A methionine at the very start of the target's chain marked this binding site. It offered a flexible, greasy side chain beside the lysines at the chain's two ends, with a small, largely hydrophobic patch nearby. The target was an ABM domain-containing protein from Ignavibacteria, and the binder was a nanobody, numbered here sequentially rather than by an antibody scheme.

Target sequence: MKYFITIWQYKINPERKDEFENLYGQSGEWITLFKKYKGYLKTELLKDLNNENTFLTLDYWDSKESFKYFKKNSVKEYSGIDKKGEDLTLSEKHIGEFTIKK

Starting nanobody: QVQLQESGGGLVQAGGSLRLSCAASGSLSSNTDMGWYRQAPGKQRELVAAIDSAGEVIYANSVKGRFTISRDNAANTVYLQMNSLKPEDTAVYYCNVLEYDDNDDDTEYWGQGTQVTVSS

The predicted pose of the binder on its target:
């Protein structure tokens, strides 16, 4: 199916790596928040093999409309989790929005 | 010209099971995704499950662990095994096939839908 995929890159504070992985992991607060919304499918946390403290998240939604609904309706919770994470990363970069090409 | 025919819907008590089938007639390439969407009255149509030609699957979180998608590539048929059904699963279920094209002229096919009703 033509999923809607958002990709973010994180360069993490190496002293806070476990906290980052806990917050962004499958049992973490980000995925817990996403699961409250229809259209969220999954998140993949990718470790960059060439840059030890660099990660990507790939967040899968069934449509751009579902993602927009989430963004509009989650502002308070989103900001709360974002604040918890701000000291865990040295930089955060929005890579873009994608779909599957086969 | 491809046509999709759904079957297997109906009325079932909560906790029960149904198996949906969708057979594609006509000529499909091997590069397809097959899946199921559902729509309840006054609600947005949502993806339930999808499976690609290599057998990679994805599920909506509301159905994980209860529903299983599968496909028979030789028969161009996709199945949805629905177990532990809940009243909130009540919806019209639509078969969907996405046929990929190298030039992004992908073709999407939809079934007419089959009603699933889960009584408490």
């Amino acid at each position: 199916m033509k999923y809607f995929i958002t990709i973010w890159q994180y360069k993490i504070n190496p002293e806070r790596k476990d906290e980052f992985e806990n917050l962004y992991g499958q049992s973490g607060e980000w995925i817990t928040l996403f699961k409250k919304y229809k259209g969220y499918l999954k998140t993949e946390l990718l470790k960059d093999l060439n840059n030890e403290n660099t990660f990507l998240t790939l967040d899968y939604w069934d449509s751009k409309e579902s993602f927009k609904y989430f963004k509009k309706n989650s502002v308070k919770e989103y900001s709360g989790i974002d604040k918890k994470g701000e000291d865990l990363t040295l930089s955060e970069k929005h890579i873009g929005e994608f779909t599957i090409k086969k | 010209q491809v046509q999709l025919q759904e079957s297997g819907g109906g009325l079932v008590q909560a906790g029960g099971s149904l198996r949906l089938s969708c057979a594609a007639s006509g000529s499909l390439s091997s590069n397809t995704d097959m899946g199921w969407y559902r729509q309840a009255p006054g609600k947005q149509r949502e993806l339930v499950a999808a499976i690609d030609s290599a057998g990679e699957v994805i599920y909506a979180n509301s159905v994980k662990g209860r529903f299983t998608i599968s496909r028979d590539n030789a028969a161009n048929t996709v199945y949805l095994q629905m177990n532990s059904l809940k009243p909130e699963d009540t919806a019209v279920y639509y078969c969907n096939v996405l046929e990929y094209d190298d030039n992004d002229d992908d073709t999407e096919y939809w079934g007419q839908g089959t009603q699933v009703t889960v009584s408490s």

All structures and changes in binding described here were computational predictions, and none was checked by experiment.

At the start, the nanobody's D33, Y37, A50, N96 and L98 surrounded that methionine, the target's M1. Binder I58 lay against the target's Y3, L41 and K42, with framework residues L47 and N61 also reaching L41. The binder's D33 and D52 formed salt bridges with target K102, while its acidic CDR3 loop met the target's K2 and K101. Each mutant was compared with its parent, the best design up to that point.

The first mutant, M34Q/Y100W, was expected to bind far more weakly than the parent. In the binder's CDR1, M34 had only grazed the target's M1, while Y100 in CDR3 had rested against target K102. The mutant could not be placed reliably on the target, and the two mutations could not be judged separately.

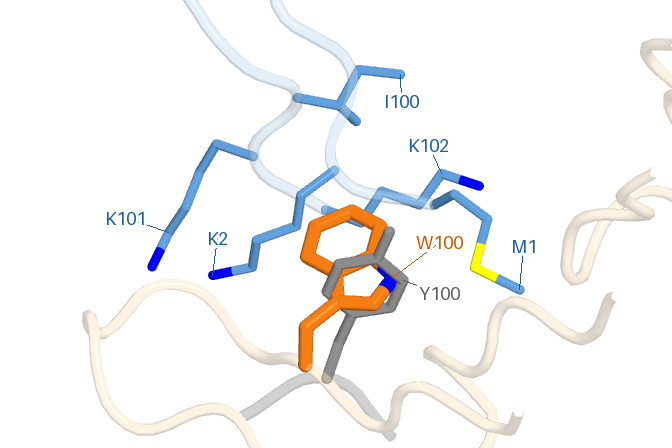
Y100W laid onto the earlier pose near target M1, K2 and I100 to K102, with the old side chain gray, the new one orange and target residues blue. These views use one predicted model apiece and draw its polar contacts as dashes; the text follows the consensus of the predictions, so the two can differ.

With Y100W alone, the parent was predicted to remain much the better binder. Again no dependable pose emerged, so the tryptophan was enough to cause trouble in this background. Its larger ring may not have fitted beside the target's K102 with the loop as it then stood.

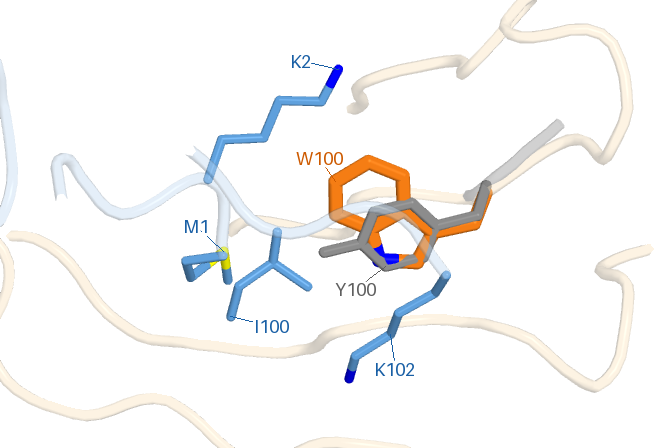
Y100W laid onto the earlier pose, with target M1, K2, I100 and K102.

Under Y100W/E108D, predicted affinity fell steeply. The binder's E108, in CDR3, had held no lasting contact with the target. Shortening it kept the negative charge but did not rescue the tryptophan, and the complex remained uncertain.

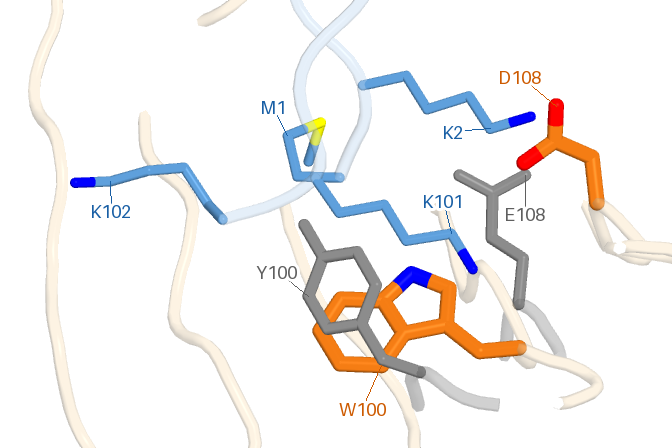
Y100W/E108D with target M1, K2, K101 and K102.

There was reason to expect that M34Q by itself strengthened binding, and this mutant became the parent. The glutamine brushed the target's M1 as lightly as the methionine had. Elsewhere, binder E46 gained a salt bridge with target K38, and binder K43 no longer sat near that like charge. Position 34 usually points into a nanobody's core, so the benefit was probably indirect, perhaps a shift that improved this charge pairing.

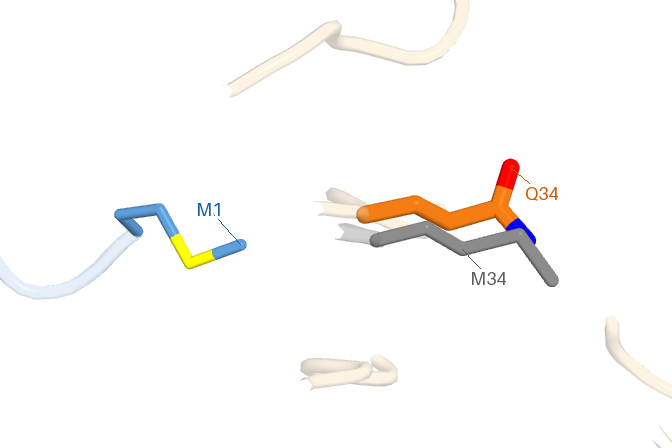
M34Q beside target M1.

Against D104G/D106E, the parent was predicted to stay the better binder. In CDR3, D104 had formed a salt bridge with the target's K101, whereas glycine merely skimmed K101 and K102. E106 preserved the bridge to target K2, but binder Y100 lost a hydrogen bond that the parent made to the target's M1 backbone. Removing a polar partner for K101 and loosening the loop were both plausible costs.

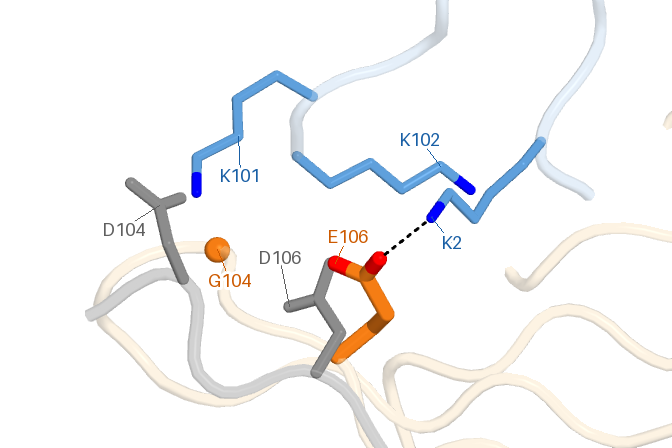
D104G/D106E with target K2, K101 and K102, the old binder laid onto the new pose.

Under I58V, computed affinity dropped sharply. This CDR2 isoleucine had nestled against the target's Y3, L41 and K42, and with valine no credible pose was found. The side chains differ by just one carbon, which suggested that the patch needed the isoleucine's full reach.

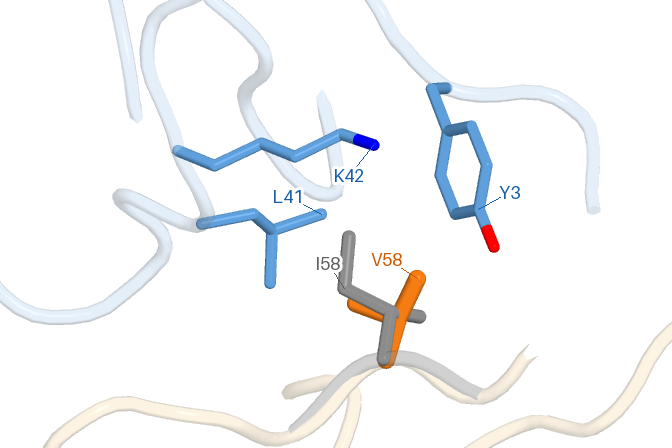
I58V laid onto the earlier pose, with target Y3, L41 and K42.

Y100H was expected to weaken binding greatly. In this parent the tyrosine touched the target's I100 and K102 and hydrogen-bonded to the backbone of M1. Histidine left the binding mode unresolved, possibly because its smaller, more polar ring covered those side chains poorly.

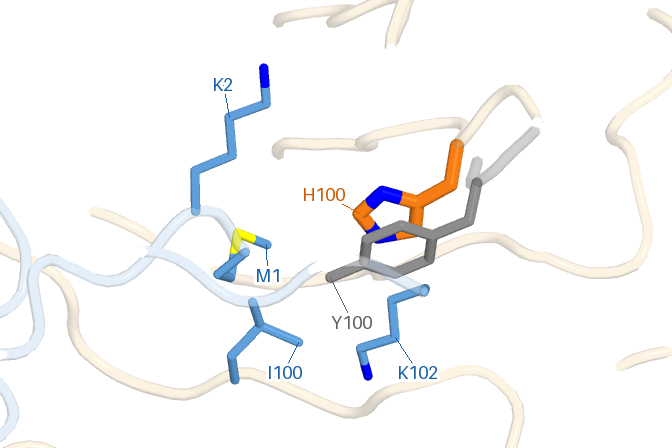
Y100H with target M1, K2, I100 and K102.

With L98V/D104N, the parent was outperformed in the prediction, and both CDR3 mutations were carried forward. Valine kept the leucine's contacts with the target's M1 and K2. Asparagine replaced the salt bridge to target K101 with a hydrogen bond, and that lysine gained a backbone hydrogen bond from binder D101 and a salt bridge from binder D106. The loop seemed to have resettled around K101, although neither mutation could be credited alone.

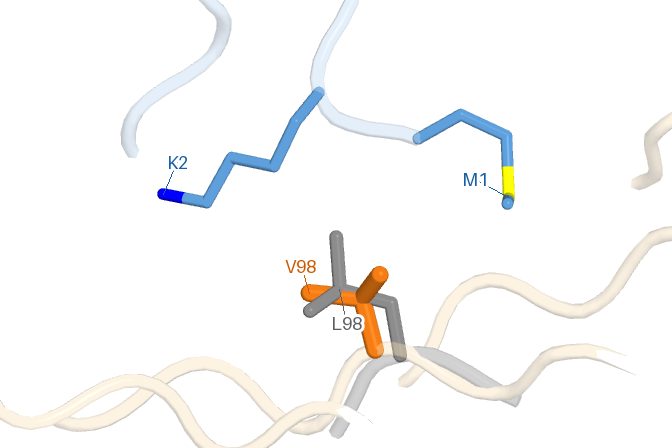
L98V beside target M1 and K2.

Under Y100W/N104R, predicted affinity moved far downward, and no trustworthy complex was obtained. The binder's Y100 had by now been touching the target's K2 as well as I100 and K102, and its N104 had been bonded to K101. Arginine would bring positive charge toward that lysine, a likely penalty, but the tryptophan may also have contributed.

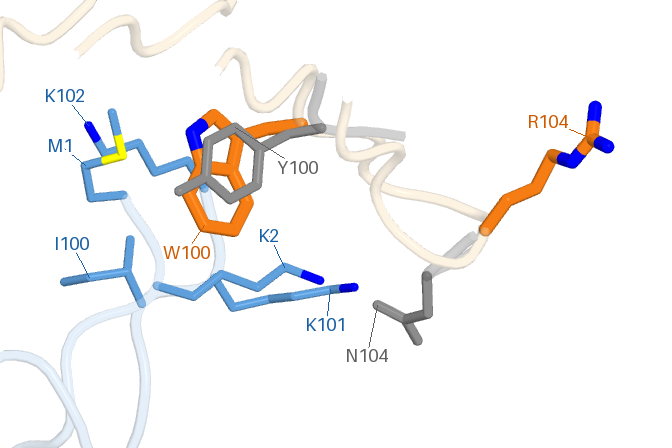
Y100W/N104R with target M1, K2, I100, K101 and K102.

Y100W/E108D, tried on the newer parent, was expected to weaken binding. This time there was a pose to inspect: the tryptophan lay across the target's M1, K2, I100 and K102, without the tyrosine's hydrogen bond. Binder D108 gained a salt bridge with target K2, while binder V98 lost touch with it. An added salt bridge evidently did not guarantee a better design.

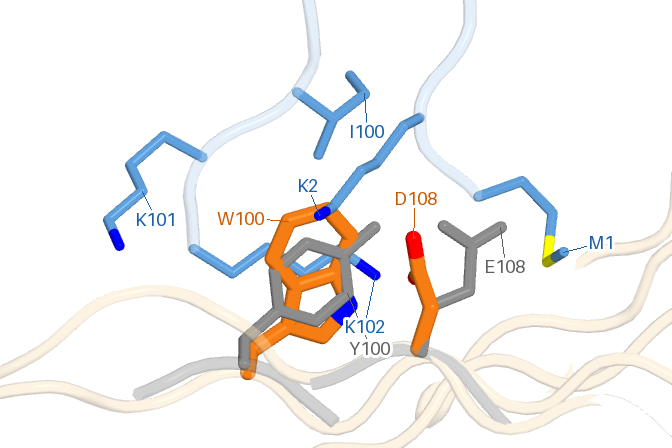
Y100W/E108D with target M1, K2, I100, K101 and K102.

With Y100W/D105N, the parent was roughly matched as a predicted binder, and it was retained. The tryptophan covered the same target residues, and CDR3 position 105 made no consistent contact with either side chain. Binder N31 gained a hydrogen bond to the backbone of target K102, but binder V98 and D106 both let go of K2. The gains and losses may have cancelled.

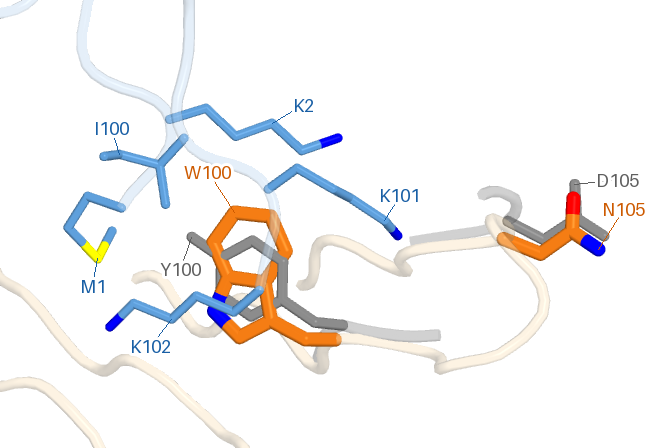
Y100W/D105N with target M1, K2, I100, K101 and K102.

Under Y59G/Y100W, computed affinity hardly moved, so the parent stayed. CDR2 position 59 was only marginally in contact with the target's L41, whether tyrosine or glycine. The tryptophan extended its reach to target K101 and binder N31 again bonded to the K102 backbone, but binder Y37 came away from M1. The ring at 59 appeared to matter little to the interface.

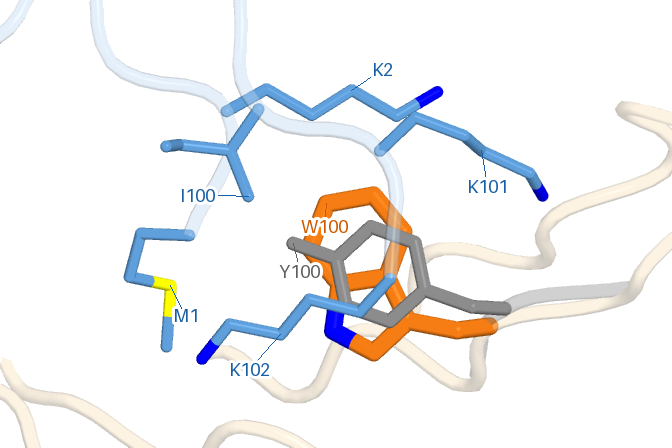
Y100W with target M1, K2, I100, K101 and K102.

E108D alone was expected to make binding neither stronger nor weaker, and it was not kept. Neither acid held on to the target. The target's K101 gained a backbone hydrogen bond from binder D102 and lost its salt bridge with binder D106, apparently an even exchange.

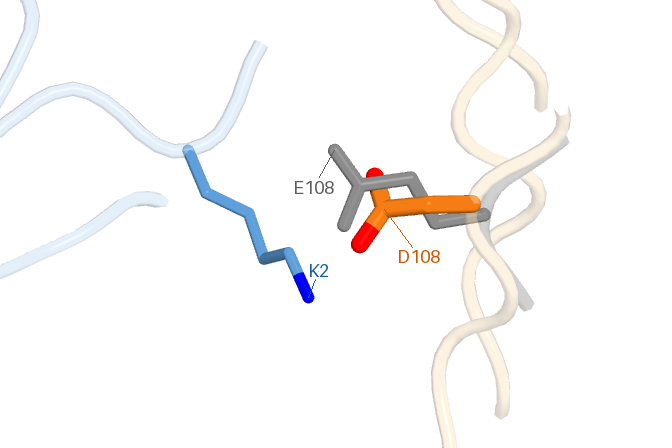
E108D with target K2.

With V57T/Y100W, the parent was predicted to be outperformed, and this mutant took its place. The tryptophan gave up the tyrosine's hydrogen bond but spread over the target's M1, K2, I100, K101 and K102, while binder V98 withdrew from K2. CDR2 position 57 had no stable target contact before or after. Threonine suits an exposed strand and may have helped indirectly, but the contacts did not explain why this pairing did better than Y59G/Y100W, whose tryptophan reached the same residues.

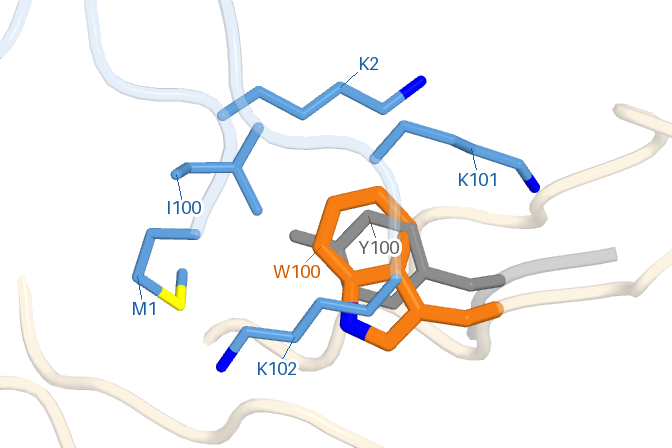
Y100W with target M1, K2, I100, K101 and K102.

Under W100Y/N104W, predicted affinity moved downward. The restored tyrosine regained its bond to the target's M1 backbone but otherwise lay only against K102. Binder N104 had been just brushing target K101 in this parent; tryptophan there leaned on I100 and K101, and binder D106 lost its bridge to that lysine. Despite a new backbone hydrogen bond from binder D102 to K101, moving the large ring along the loop seemed a poor substitute for keeping it at position 100.

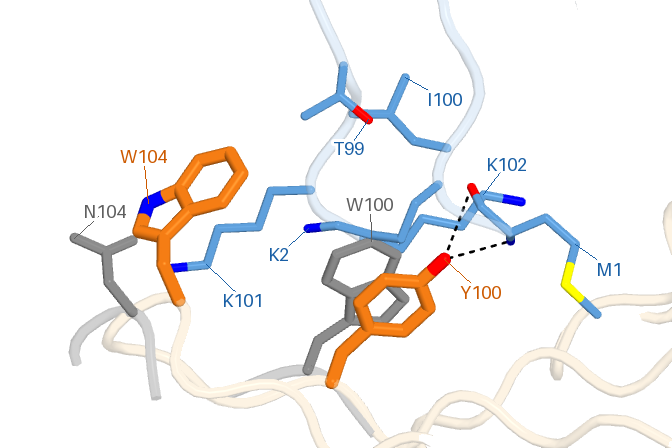
W100Y/N104W with target M1, K2, T99 and I100 to K102.

There was reason to expect far weaker binding from N31E/V98D, for which no convincing pose was found. The binder's N31, in CDR1, had lightly touched target K102, and its V98 had helped enclose M1. Putting a charged carboxylate against that greasy methionine was the likelier problem, though the mutations were not tested separately.

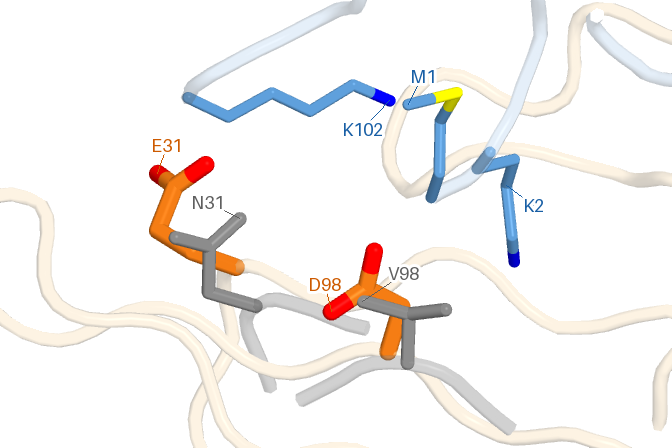
N31E/V98D with target M1, K2 and K102.

Against G35N, the parent was predicted to remain the better binder by a wide margin. The CDR1 glycine had scarcely met the target's M1, whereas asparagine pressed against it. Binder Y37 and N96 lost M1, and binder L47 shifted from target Y3 to M1. New contacts from binder N104 to the target's K101 and K102 did not compensate. The glycine had probably been leaving room for the methionine, and a side chain there crowded the pocket.

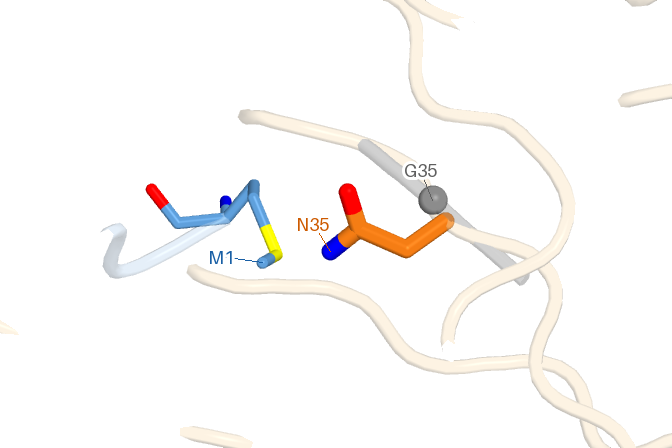
G35N beside target M1.

Under W100M/D106W, computed affinity fell a long way, and the binder had no reliable placement. The pair removed both the broad ring that spanned the target's chain ends and the acid that bridged its K2 and K101. Either loss could have been responsible.

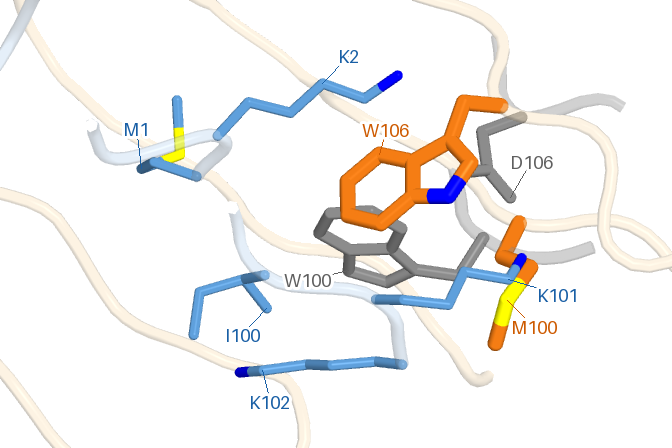
W100M/D106W laid onto the earlier pose, with target M1, K2 and I100 to K102.

The best design overall therefore carried M34Q/V57T/L98V/Y100W/D104N. It was predicted to bind far better than the starting nanobody, although its modelled interface was only moderately certain.

Final nanobody: QVQLQESGGGLVQAGGSLRLSCAASGSLSSNTDQGWYRQAPGKQRELVAAIDSAGETIYANSVKGRFTISRDNAANTVYLQMNSLKPEDTAVYYCNVVEWDDNNDDTEYWGQGTQVTVSS

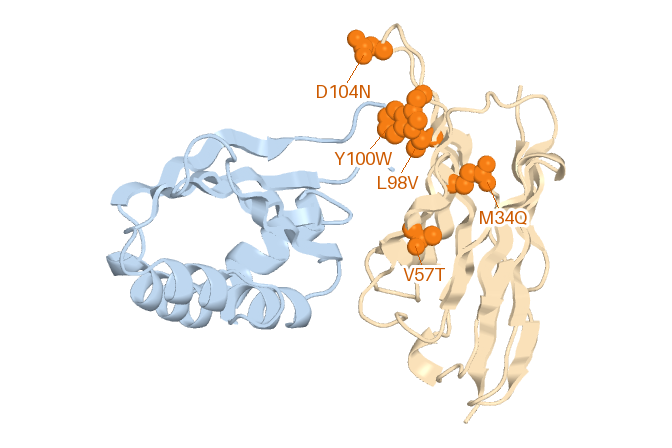
The final complex, with the target pale blue, the binder pale orange and the side chains that differ from the start as orange spheres.

The predictions favored a binder that made a roomy pocket for the target's M1, lined by binder D33, Y37, A50, N96 and a hydrophobic residue at 98, with glycine at 35. The target's Y3, L41 and K42 were better served by isoleucine than valine at binder position 58, with L47 and N61 alongside. Glutamine was preferred to methionine at 34, probably for indirect reasons.

Across the target's two chain ends, the models favored a large aromatic residue at binder position 100. Tyrosine served throughout the early parents, whereas tryptophan was accommodated only after L98V/D104N and was part of an improvement only with V57T. Around that ring, the target's lysines were met by acids, binder D33 and D52 for K102 and binder D106 for K2 and K101, while a neutral, polar asparagine sufficed at 104.

The predictions argued against filling the space at binder position 35, shortening 58 or putting histidine at 100. With less certainty, because these mutations came in pairs, they also disfavored a charge at 98, glycine, arginine or tryptophan at 104, and losing the aromatic ring at 100 together with the acid at 106.